A nanobody against a bacterial RelE/StbE family toxin

A phenylalanine at the very end of the target chain is the most distinctive residue of this site, which mixes aromatic and aliphatic side chains with acids and lysines. The target is an mRNA interferase toxin of the RelE/StbE family, from a bacterial type II toxin-antitoxin system, and the binder is a 126-residue nanobody.

Target sequence: MEFFPEAISDLKKVEKSVALRVLNKLKWISENFSEITPESLTGKLKGLFKLRVGNWRVIYSVDRKKKVIKIYMVAHRSKIYKF

Starting nanobody: EVQLQASGGGLVQAGGSLRLSCAASGRYSSLKPRAWFRQAPGKEREFVTAINGVTGSTSYTDSVKGRFTISRDNAKNTVYLEMNSLKPEDTAVYYCATDSKPFAPASPSESSYAYWGQGTQVTVSS

Modelled complex:
Amino acid sequence: MEFFPEAISDLKKVEKSVALRVLNKLKWISENFSEITPESLTGKLKGLFKLRVGNWRVIYSVDRKKKVIKIYMVAHRSKIYKF
Amino acid sequence: EVQLQASGGGLVQAGGSLRLSCAASGRYSSLKPRAWFRQAPGKEREFVTAINGVTGSTSYTDSVKGRFTISRDNAKNTVYLEMNSLKPEDTAVYYCATDSKPFAPASPSESSYAYWGQGTQVTVSS
Repeated sequence: MEFFPEAISDLKKVEKSVALRVLNKLKWISENFSEITPESLTGKLKGLFKLRVGNWRVIYSVDRKKKVIKIYMVAHRSKIYKF
Repeated sequence: EVQLQASGGGLVQAGGSLRLSCAASGRYSSLKPRAWFRQAPGKEREFVTAINGVTGSTSYTDSVKGRFTISRDNAKNTVYLEMNSLKPEDTAVYYCATDSKPFAPASPSESSYAYWGQGTQVTVSS
């Protein structure tokens, strides 16, 4: 897993229980690329995926060449659509 | 609020090289596009190059292709412009610019960029 600096900062600002749930789900996605149907984003965010954790959203992409997921941000669902 | 600090300009002979830096502050700076524009005396500001914050994809105006390279260091929130094979017509103030929104596309249009650095002078002598 590769984290953008913004995603690291975001994870430090959410509750510990949310951060752990996010990290656990991201770890599972990174180990099981072929077995998931990720939720695609549209519009400006086309080509990216979102992971839902309660009221929080994780924006990520999959780099198939390096076999790694890239994590861009963790934001409340109400802020994700301001882009 | 985003602040941009451009540096690395100077005087160089034709055929020479310079490296410009554009350090950014502010939230989500790495996810925003970063662009270089330039303005020669008596001319309108023109697009030079840009990098998409998400994908890292780059674009260049035709007159600099093969000579200029944009790159980035996300850990430092800094974008670089390597300028090689410099020509007198490259003489200009070089401005770094970024958008207000993360995930915005990199654009050659000046109006797409909300925040601008102070500029750094590049002078190429013949």

Nothing here is measured in a lab: every structure and every effect comes from computational prediction. Residues are numbered sequentially along each chain, not by an antibody scheme. Each variant is compared with the parent, the best design up to that point. The first parent is the starting nanobody, which the model cannot place on the target with confidence.

1. P102I replaces a rigid CDR3 proline, which has no reliable contacts, with a branched hydrophobic residue. The change is predicted to weaken binding and is dropped. The placement stays uncertain, so no contact explains the result.

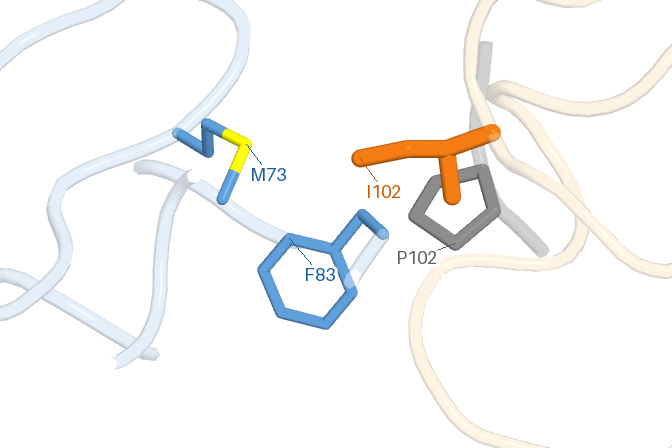
P102I is shown near target Met73 and Phe83, with the old side chain gray, the new one orange and target residues blue. These views use one predicted model apiece and draw its polar contacts as dashes; some don't hold up in repeat predictions, and the text doesn't count them.

2. S29Q in CDR1, G53E in CDR2 and P102G in CDR3 come together, at positions with no established partners. This variant is predicted to bind more weakly and is set aside. It also lacks a trustworthy pose. Glycine may loosen CDR3, but the three effects cannot be separated.

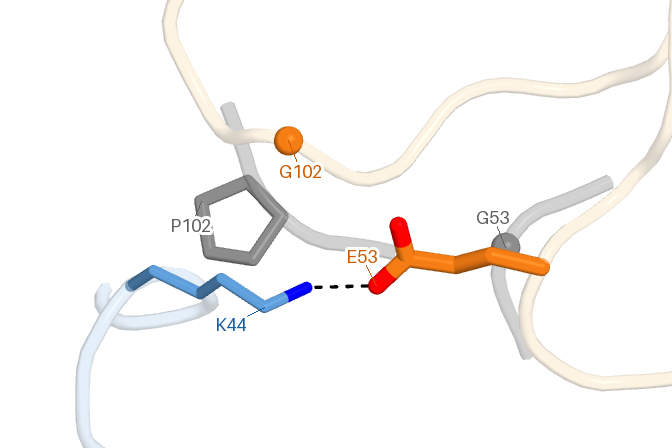
P102G and G53E are shown with target Lys44, the old binder overlaid on the new pose.

3. L31Y puts a larger, aromatic side chain in place of a CDR1 leucine whose contacts are unknown. The tyrosine is predicted to impair binding, so the leucine stays. With neither complex well defined, the cause is unclear.

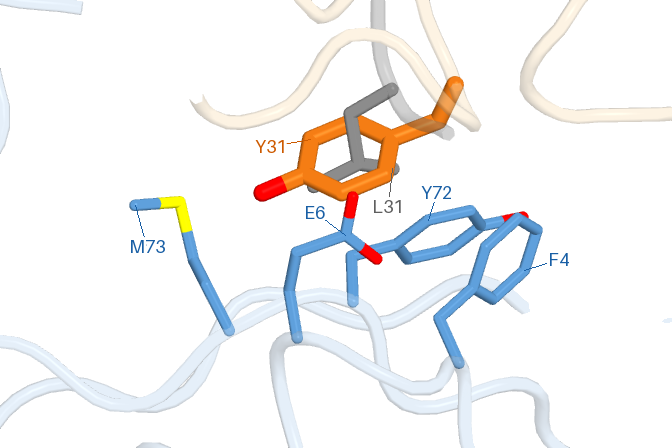
L31Y is shown with target Phe4, Glu6, Tyr72 and Met73.

4. S29R and S30F enlarge two CDR1 serines, and K101Y removes a positive charge from CDR3. None of the old residues has a dependable contact. The set is predicted to weaken binding and is discarded. Again no settled pose emerges to suggest a reason.

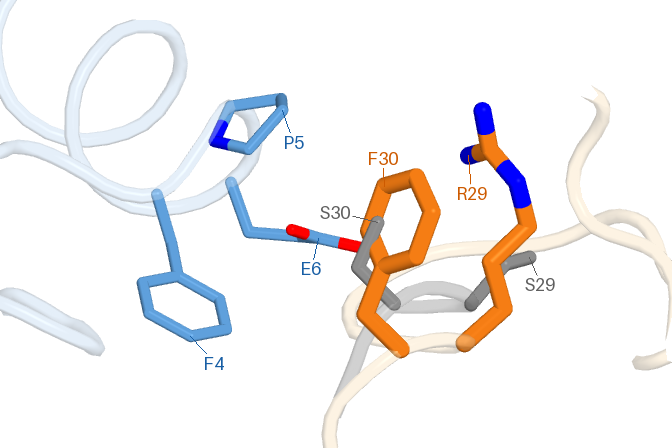
S30F and S29R are shown with target Phe4, Pro5 and Glu6.

5. S30N exchanges a CDR1 hydroxyl, with no known partner, for an amide. The change is predicted to improve binding greatly, and this variant becomes the parent. The nanobody now has a confident pose. Its Asn30 packs against target Phe4 and Glu6 and hydrogen bonds to Glu6 through both backbone and side chain. An amide is a good donor for a carboxylate, and this pairing probably anchors CDR1.

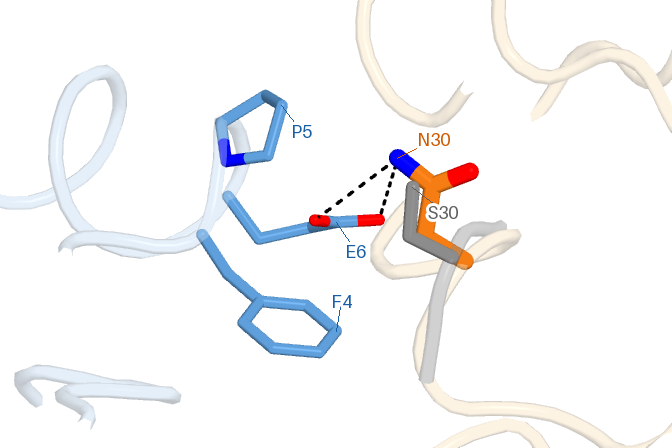
S30N is shown with target Phe4, Pro5 and Glu6.

6. Y28D and S29N in CDR1 are combined with G53L in CDR2. In the parent, Tyr28 lies against target Glu6, Asp10 and Met73 and hydrogen bonds to Asp10. Ser29 makes a backbone hydrogen bond to Glu6, and Gly53 grazes target Phe4. The variant is predicted to bind far more weakly and is rejected. The defined pose is lost. Trading a ring for a negative charge beside two target acids is a plausible cause, though the other changes may contribute.

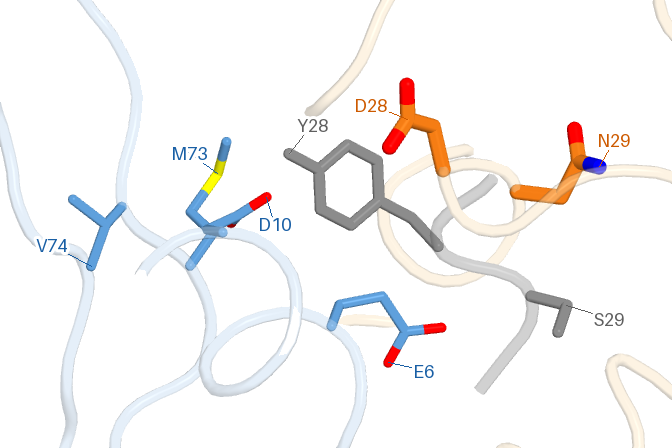
Y28D and S29N are shown with target Glu6, Asp10, Met73 and Val74.

7. S29V alters the CDR1 serine that reaches target Glu6 only through its backbone. Valine is predicted to strengthen binding and is carried forward. The backbone bond persists, while binder Arg27 loses a salt bridge to target Asp10 and binder Leu31 stops packing on Glu6. These contacts do not explain the gain. A beta-branched residue may help hold the loop in shape.

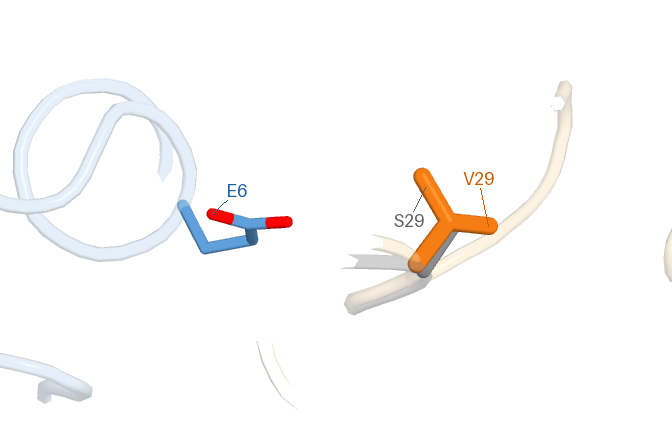
S29V is shown with target Glu6.

8. P102R replaces the CDR3 proline that rests on target Met73 and Phe83. This change is predicted to impair binding, and the parent stands. Arginine keeps both contacts and even adds a hydrogen bond to the backbone of target Lys82. Since isoleucine also fares worse here, the proline may matter for the way it restrains the loop.

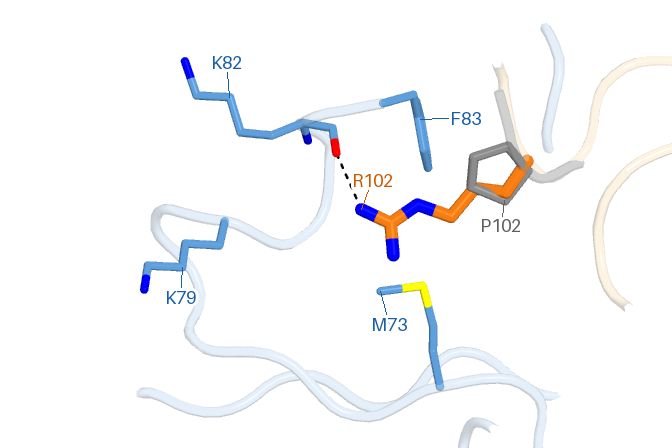
P102R is shown with target Met73, Lys79, Lys82 and Phe83.

9. Y28R and V29N in CDR1 accompany K101R in CDR3. Tyr28 contacts target Glu6, Asp10 and Met73, Val29 has its backbone bond to Glu6, and Lys101 only brushes target Lys44 and Lys82. Together the changes are predicted to weaken binding sharply, and they are dropped. Arg28 forms a salt bridge with Asp10 and still packs on Glu6 and Met73. Asn29 keeps the backbone bond, Leu31 returns to Glu6, and Arg101 sits near the like charge of Lys44. A salt bridge may be a poor substitute for the tyrosine ring, but losing the valine or repelling Lys44 could also cost.

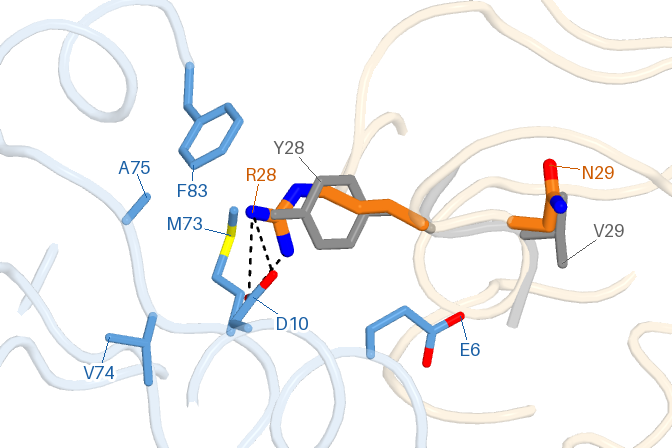
Y28R and V29N are shown with target Glu6, Asp10, Met73, Val74, Ala75 and Phe83.

10. N30T acts on the CDR1 asparagine that packs against target Phe4 and Glu6 and hydrogen bonds to the latter. With threonine, the nanobody is predicted to bind much more weakly, so asparagine stays. The model can no longer place the binder reliably. Threonine, like the original serine, offers a short hydroxyl side chain, which suggests that the reach and shape of the amide matter.

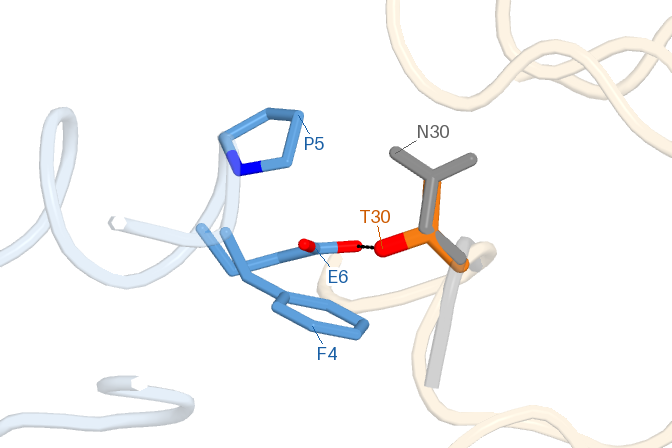
N30T is shown with target Phe4, Pro5 and Glu6.

11. S57T in CDR2 joins S100R and F103W in CDR3. Neither serine has a lasting target contact, whereas Phe103 sits among target Leu45, Leu48, Ile59, Tyr72 and Met73. Predicted binding is about the same, and the parent is retained. Thr57 and Arg100 find no steady partners. Trp103 keeps the phenylalanine's contacts and also reaches target Phe83, so this hydrophobic pocket appears to have room for a larger ring.

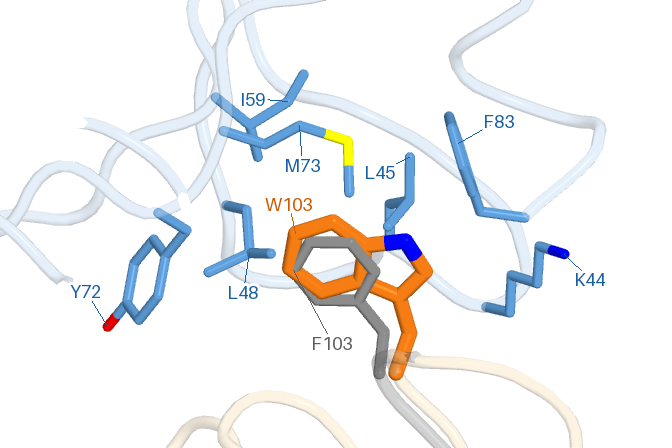
F103W is shown with target Lys44, Leu45, Leu48, Ile59, Tyr72, Met73 and Phe83.

12. S109R adds a positive charge further along CDR3, where the serine makes no persistent contact. The change is predicted to leave binding essentially unaltered and is not kept. The arginine also stays clear of the target, which likely explains the indifference.

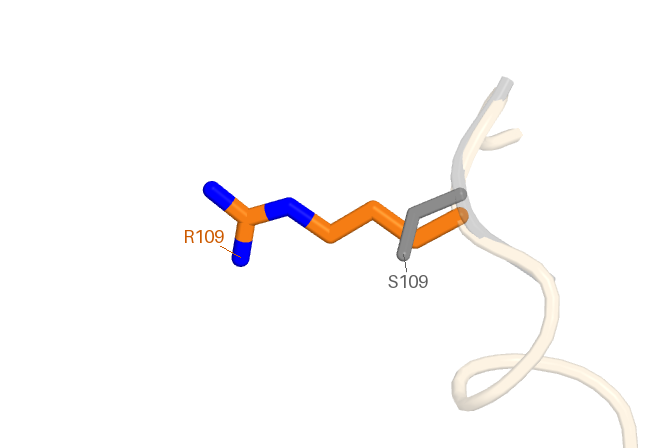
S109R is shown, with no target residue close enough to draw.

13. F103L puts a smaller, aliphatic side chain in place of the CDR3 ring that touches target Leu45, Leu48, Ile59, Tyr72 and Met73. Leucine is predicted to weaken binding and is rejected. It holds on to Leu45, Leu48 and Met73 but loses Ile59 and Tyr72, while binder Leu31 gains contact with target Glu6. The pocket is probably underfilled, so hydrophobicity alone seems insufficient.

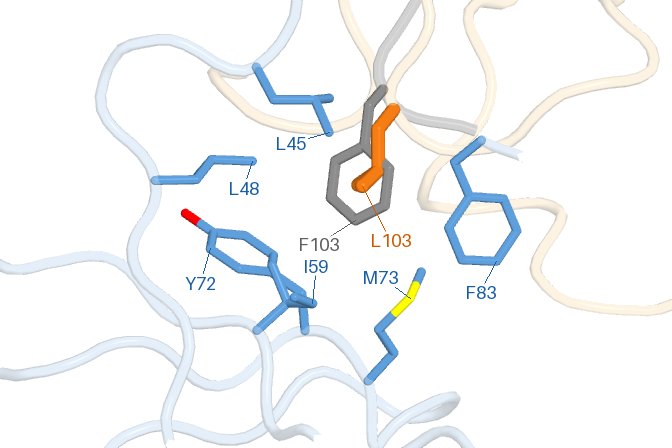
F103L is shown with target Leu45, Leu48, Ile59, Tyr72, Met73 and Phe83.

14. Y28H, V54D and F103L alter one residue in each CDR. Tyr28 contacts target Glu6, Asp10 and Met73, Val54 leans on target Tyr72, and Phe103 occupies the pocket. The combination is predicted to impair binding severely and is discarded. No reliable pose remains. F103L alone is less damaging, so the smaller ring at 28, the charge at a nonpolar contact at 54, or both, probably add to the loss.

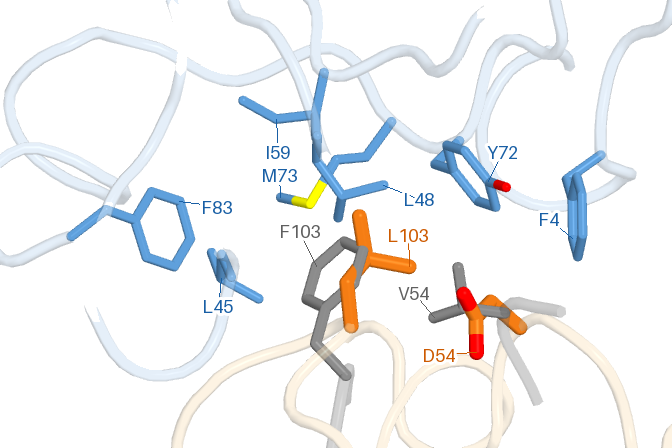
F103L and V54D are shown with target Phe4, Leu45, Leu48, Ile59, Tyr72, Met73 and Phe83.

15. V54P changes the CDR2 valine that packs against target Tyr72. The variant is predicted to bind about as tightly as the parent, which stays in place. Proline makes the same contact, suggesting that either compact nonpolar residue can serve.

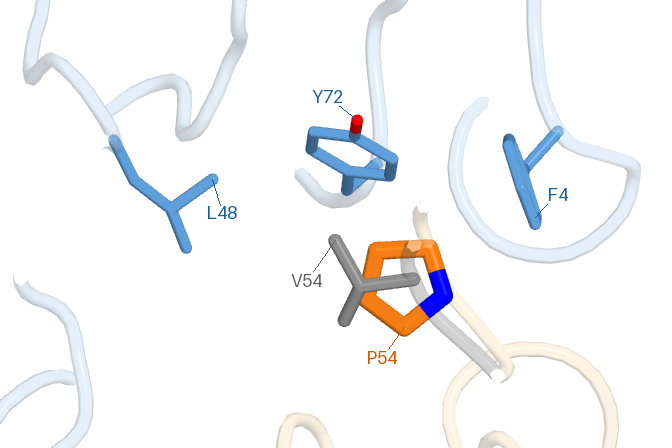
V54P is shown with target Phe4, Leu48 and Tyr72.

16. D99S, K101R and F103W all fall in CDR3. Asp99 has no stable target contact, Lys101 lightly touches target Lys44 and Lys82, and Phe103 lies in the pocket. This variant is predicted to bind more tightly and becomes the parent. Ser99 remains off the target, and Trp103 touches the same residues as the phenylalanine. Arg101, though close to the positive Lys44, now hydrogen bonds to the backbone of Lys82 and packs on target Phe83. Its flat guanidinium group suits both roles. Still, K101R and F103W each appear in an earlier variant without a gain, and D99S is never tested alone, so the credit belongs to the set.

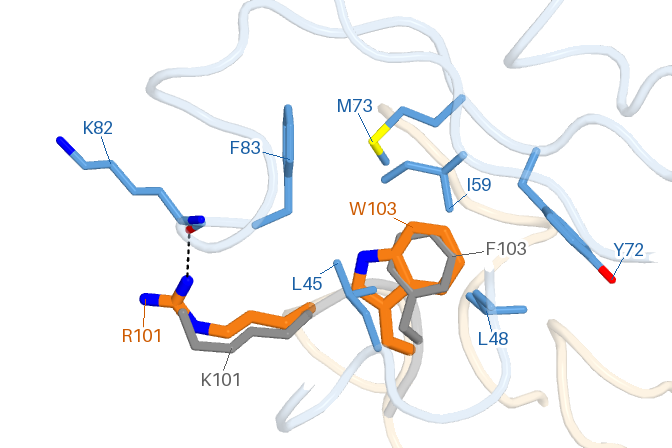
F103W and K101R are shown with target Leu45, Leu48, Ile59, Tyr72, Met73, Lys82 and Phe83.

17. V29S, N30S and W103F restore three starting residues. Val29 and Asn30 hydrogen bond to target Glu6, Asn30 also packs on it and on Phe4, and Trp103 fills the pocket. The reversions are predicted to weaken binding greatly and are dropped. Both serines still bond to Glu6, and Phe103 keeps the pocket contacts, but Ser30 lacks the asparagine's packing. Binder Tyr28 also lets go of target Asp10, and Arg101 comes off Phe83. Given variants 5 and 7, the CDR1 changes probably account for much of the loss, and hydrogen bonds to Glu6 seem insufficient by themselves.

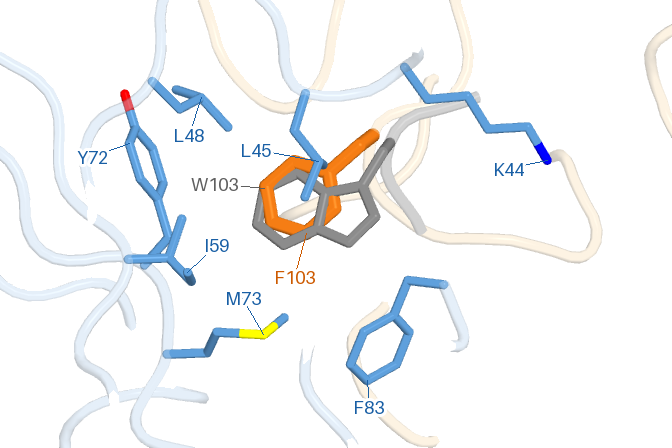
W103F is shown with target Lys44, Leu45, Leu48, Ile59, Tyr72, Met73 and Phe83.

18. R27Q, G53S and R101Y span the three CDRs. Arg27 skims target Phe83 and Gly53 skims Phe4, while Arg101, near Lys44, engages the Lys82 backbone and Phe83. The variant is predicted to bind far more weakly, so the parent is kept. Gln27 has no steady contact, Ser53 still only grazes Phe4, and Leu31 picks up Glu6. Tyr101 packs on Lys44 and gives up both of the arginine's contacts with the target's tail. That loss is a likely contributor, although it is not isolated.

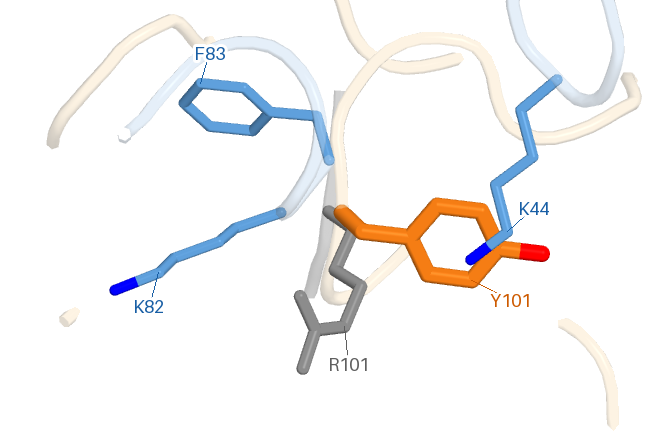
R101Y is shown with target Lys44, Lys82 and Phe83.

19. L31F enlarges the CDR1 leucine that packs against target Phe4 and Tyr72. Phenylalanine is predicted to impair binding heavily and is rejected. The pose becomes uncertain. Tyrosine also does worse here in variant 3, so the space beside these target rings may be too tight for another ring.

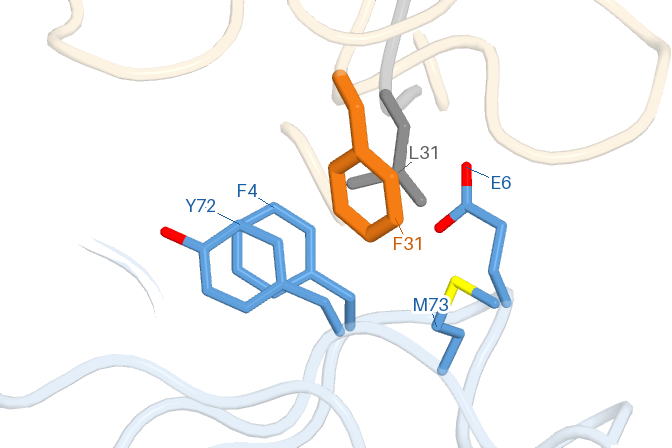
L31F is shown with target Phe4, Glu6, Tyr72 and Met73.

The best design is variant 16, which carries S29V, S30N, D99S, K101R and F103W. It has a confident modelled interface and is predicted to bind far more tightly than the start.

Final nanobody: EVQLQASGGGLVQAGGSLRLSCAASGRYVNLKPRAWFRQAPGKEREFVTAINGVTGSTSYTDSVKGRFTISRDNAKNTVYLEMNSLKPEDTAVYYCATSSRPWAPASPSESSYAYWGQGTQVTVSS

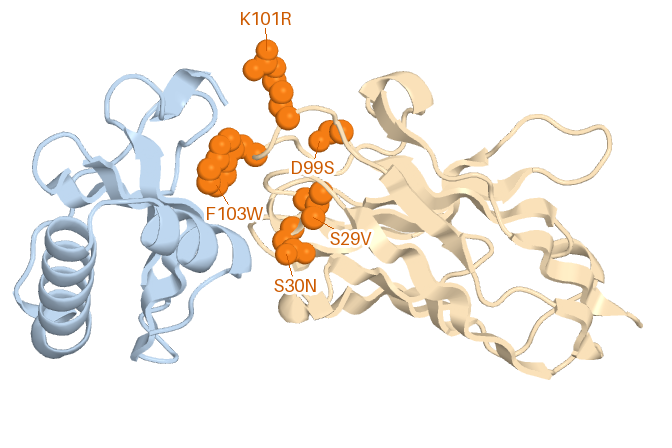
The final complex is shown with the target pale blue, the binder pale orange and the side chains that differ from the start as orange spheres.

On this target, the predictions favor a binder that grips the acidic helix with CDR1 and fills the hydrophobic pocket with CDR3. The clearest preference is asparagine at binder position 30, bonding to target Glu6 and packing on Phe4. Beside it, they favor tyrosine at 28 for Asp10 and Met73, valine at 29 with its backbone on Glu6, and leucine at 31 against Phe4 and Tyr72. Position 54 accepts valine or proline against Tyr72, and framework Asn74 adds an untested contact with target Pro5.

In CDR3, they favor a large aromatic at 103, tryptophan or phenylalanine, among target Leu45, Leu48, Ile59, Tyr72 and Met73. Proline at 102 rests on target Phe83, and arginine at 101 engages Phe83 and the Lys82 backbone, though its support comes only from combined changes.

The predictions argue against serine or threonine at 30, aromatics at 31, replacing Pro102 and shrinking 103 to leucine. Less directly, they disfavor replacing Tyr28 or placing an acid at 54. Adding charge away from the interface, as at 109, brings no predicted benefit.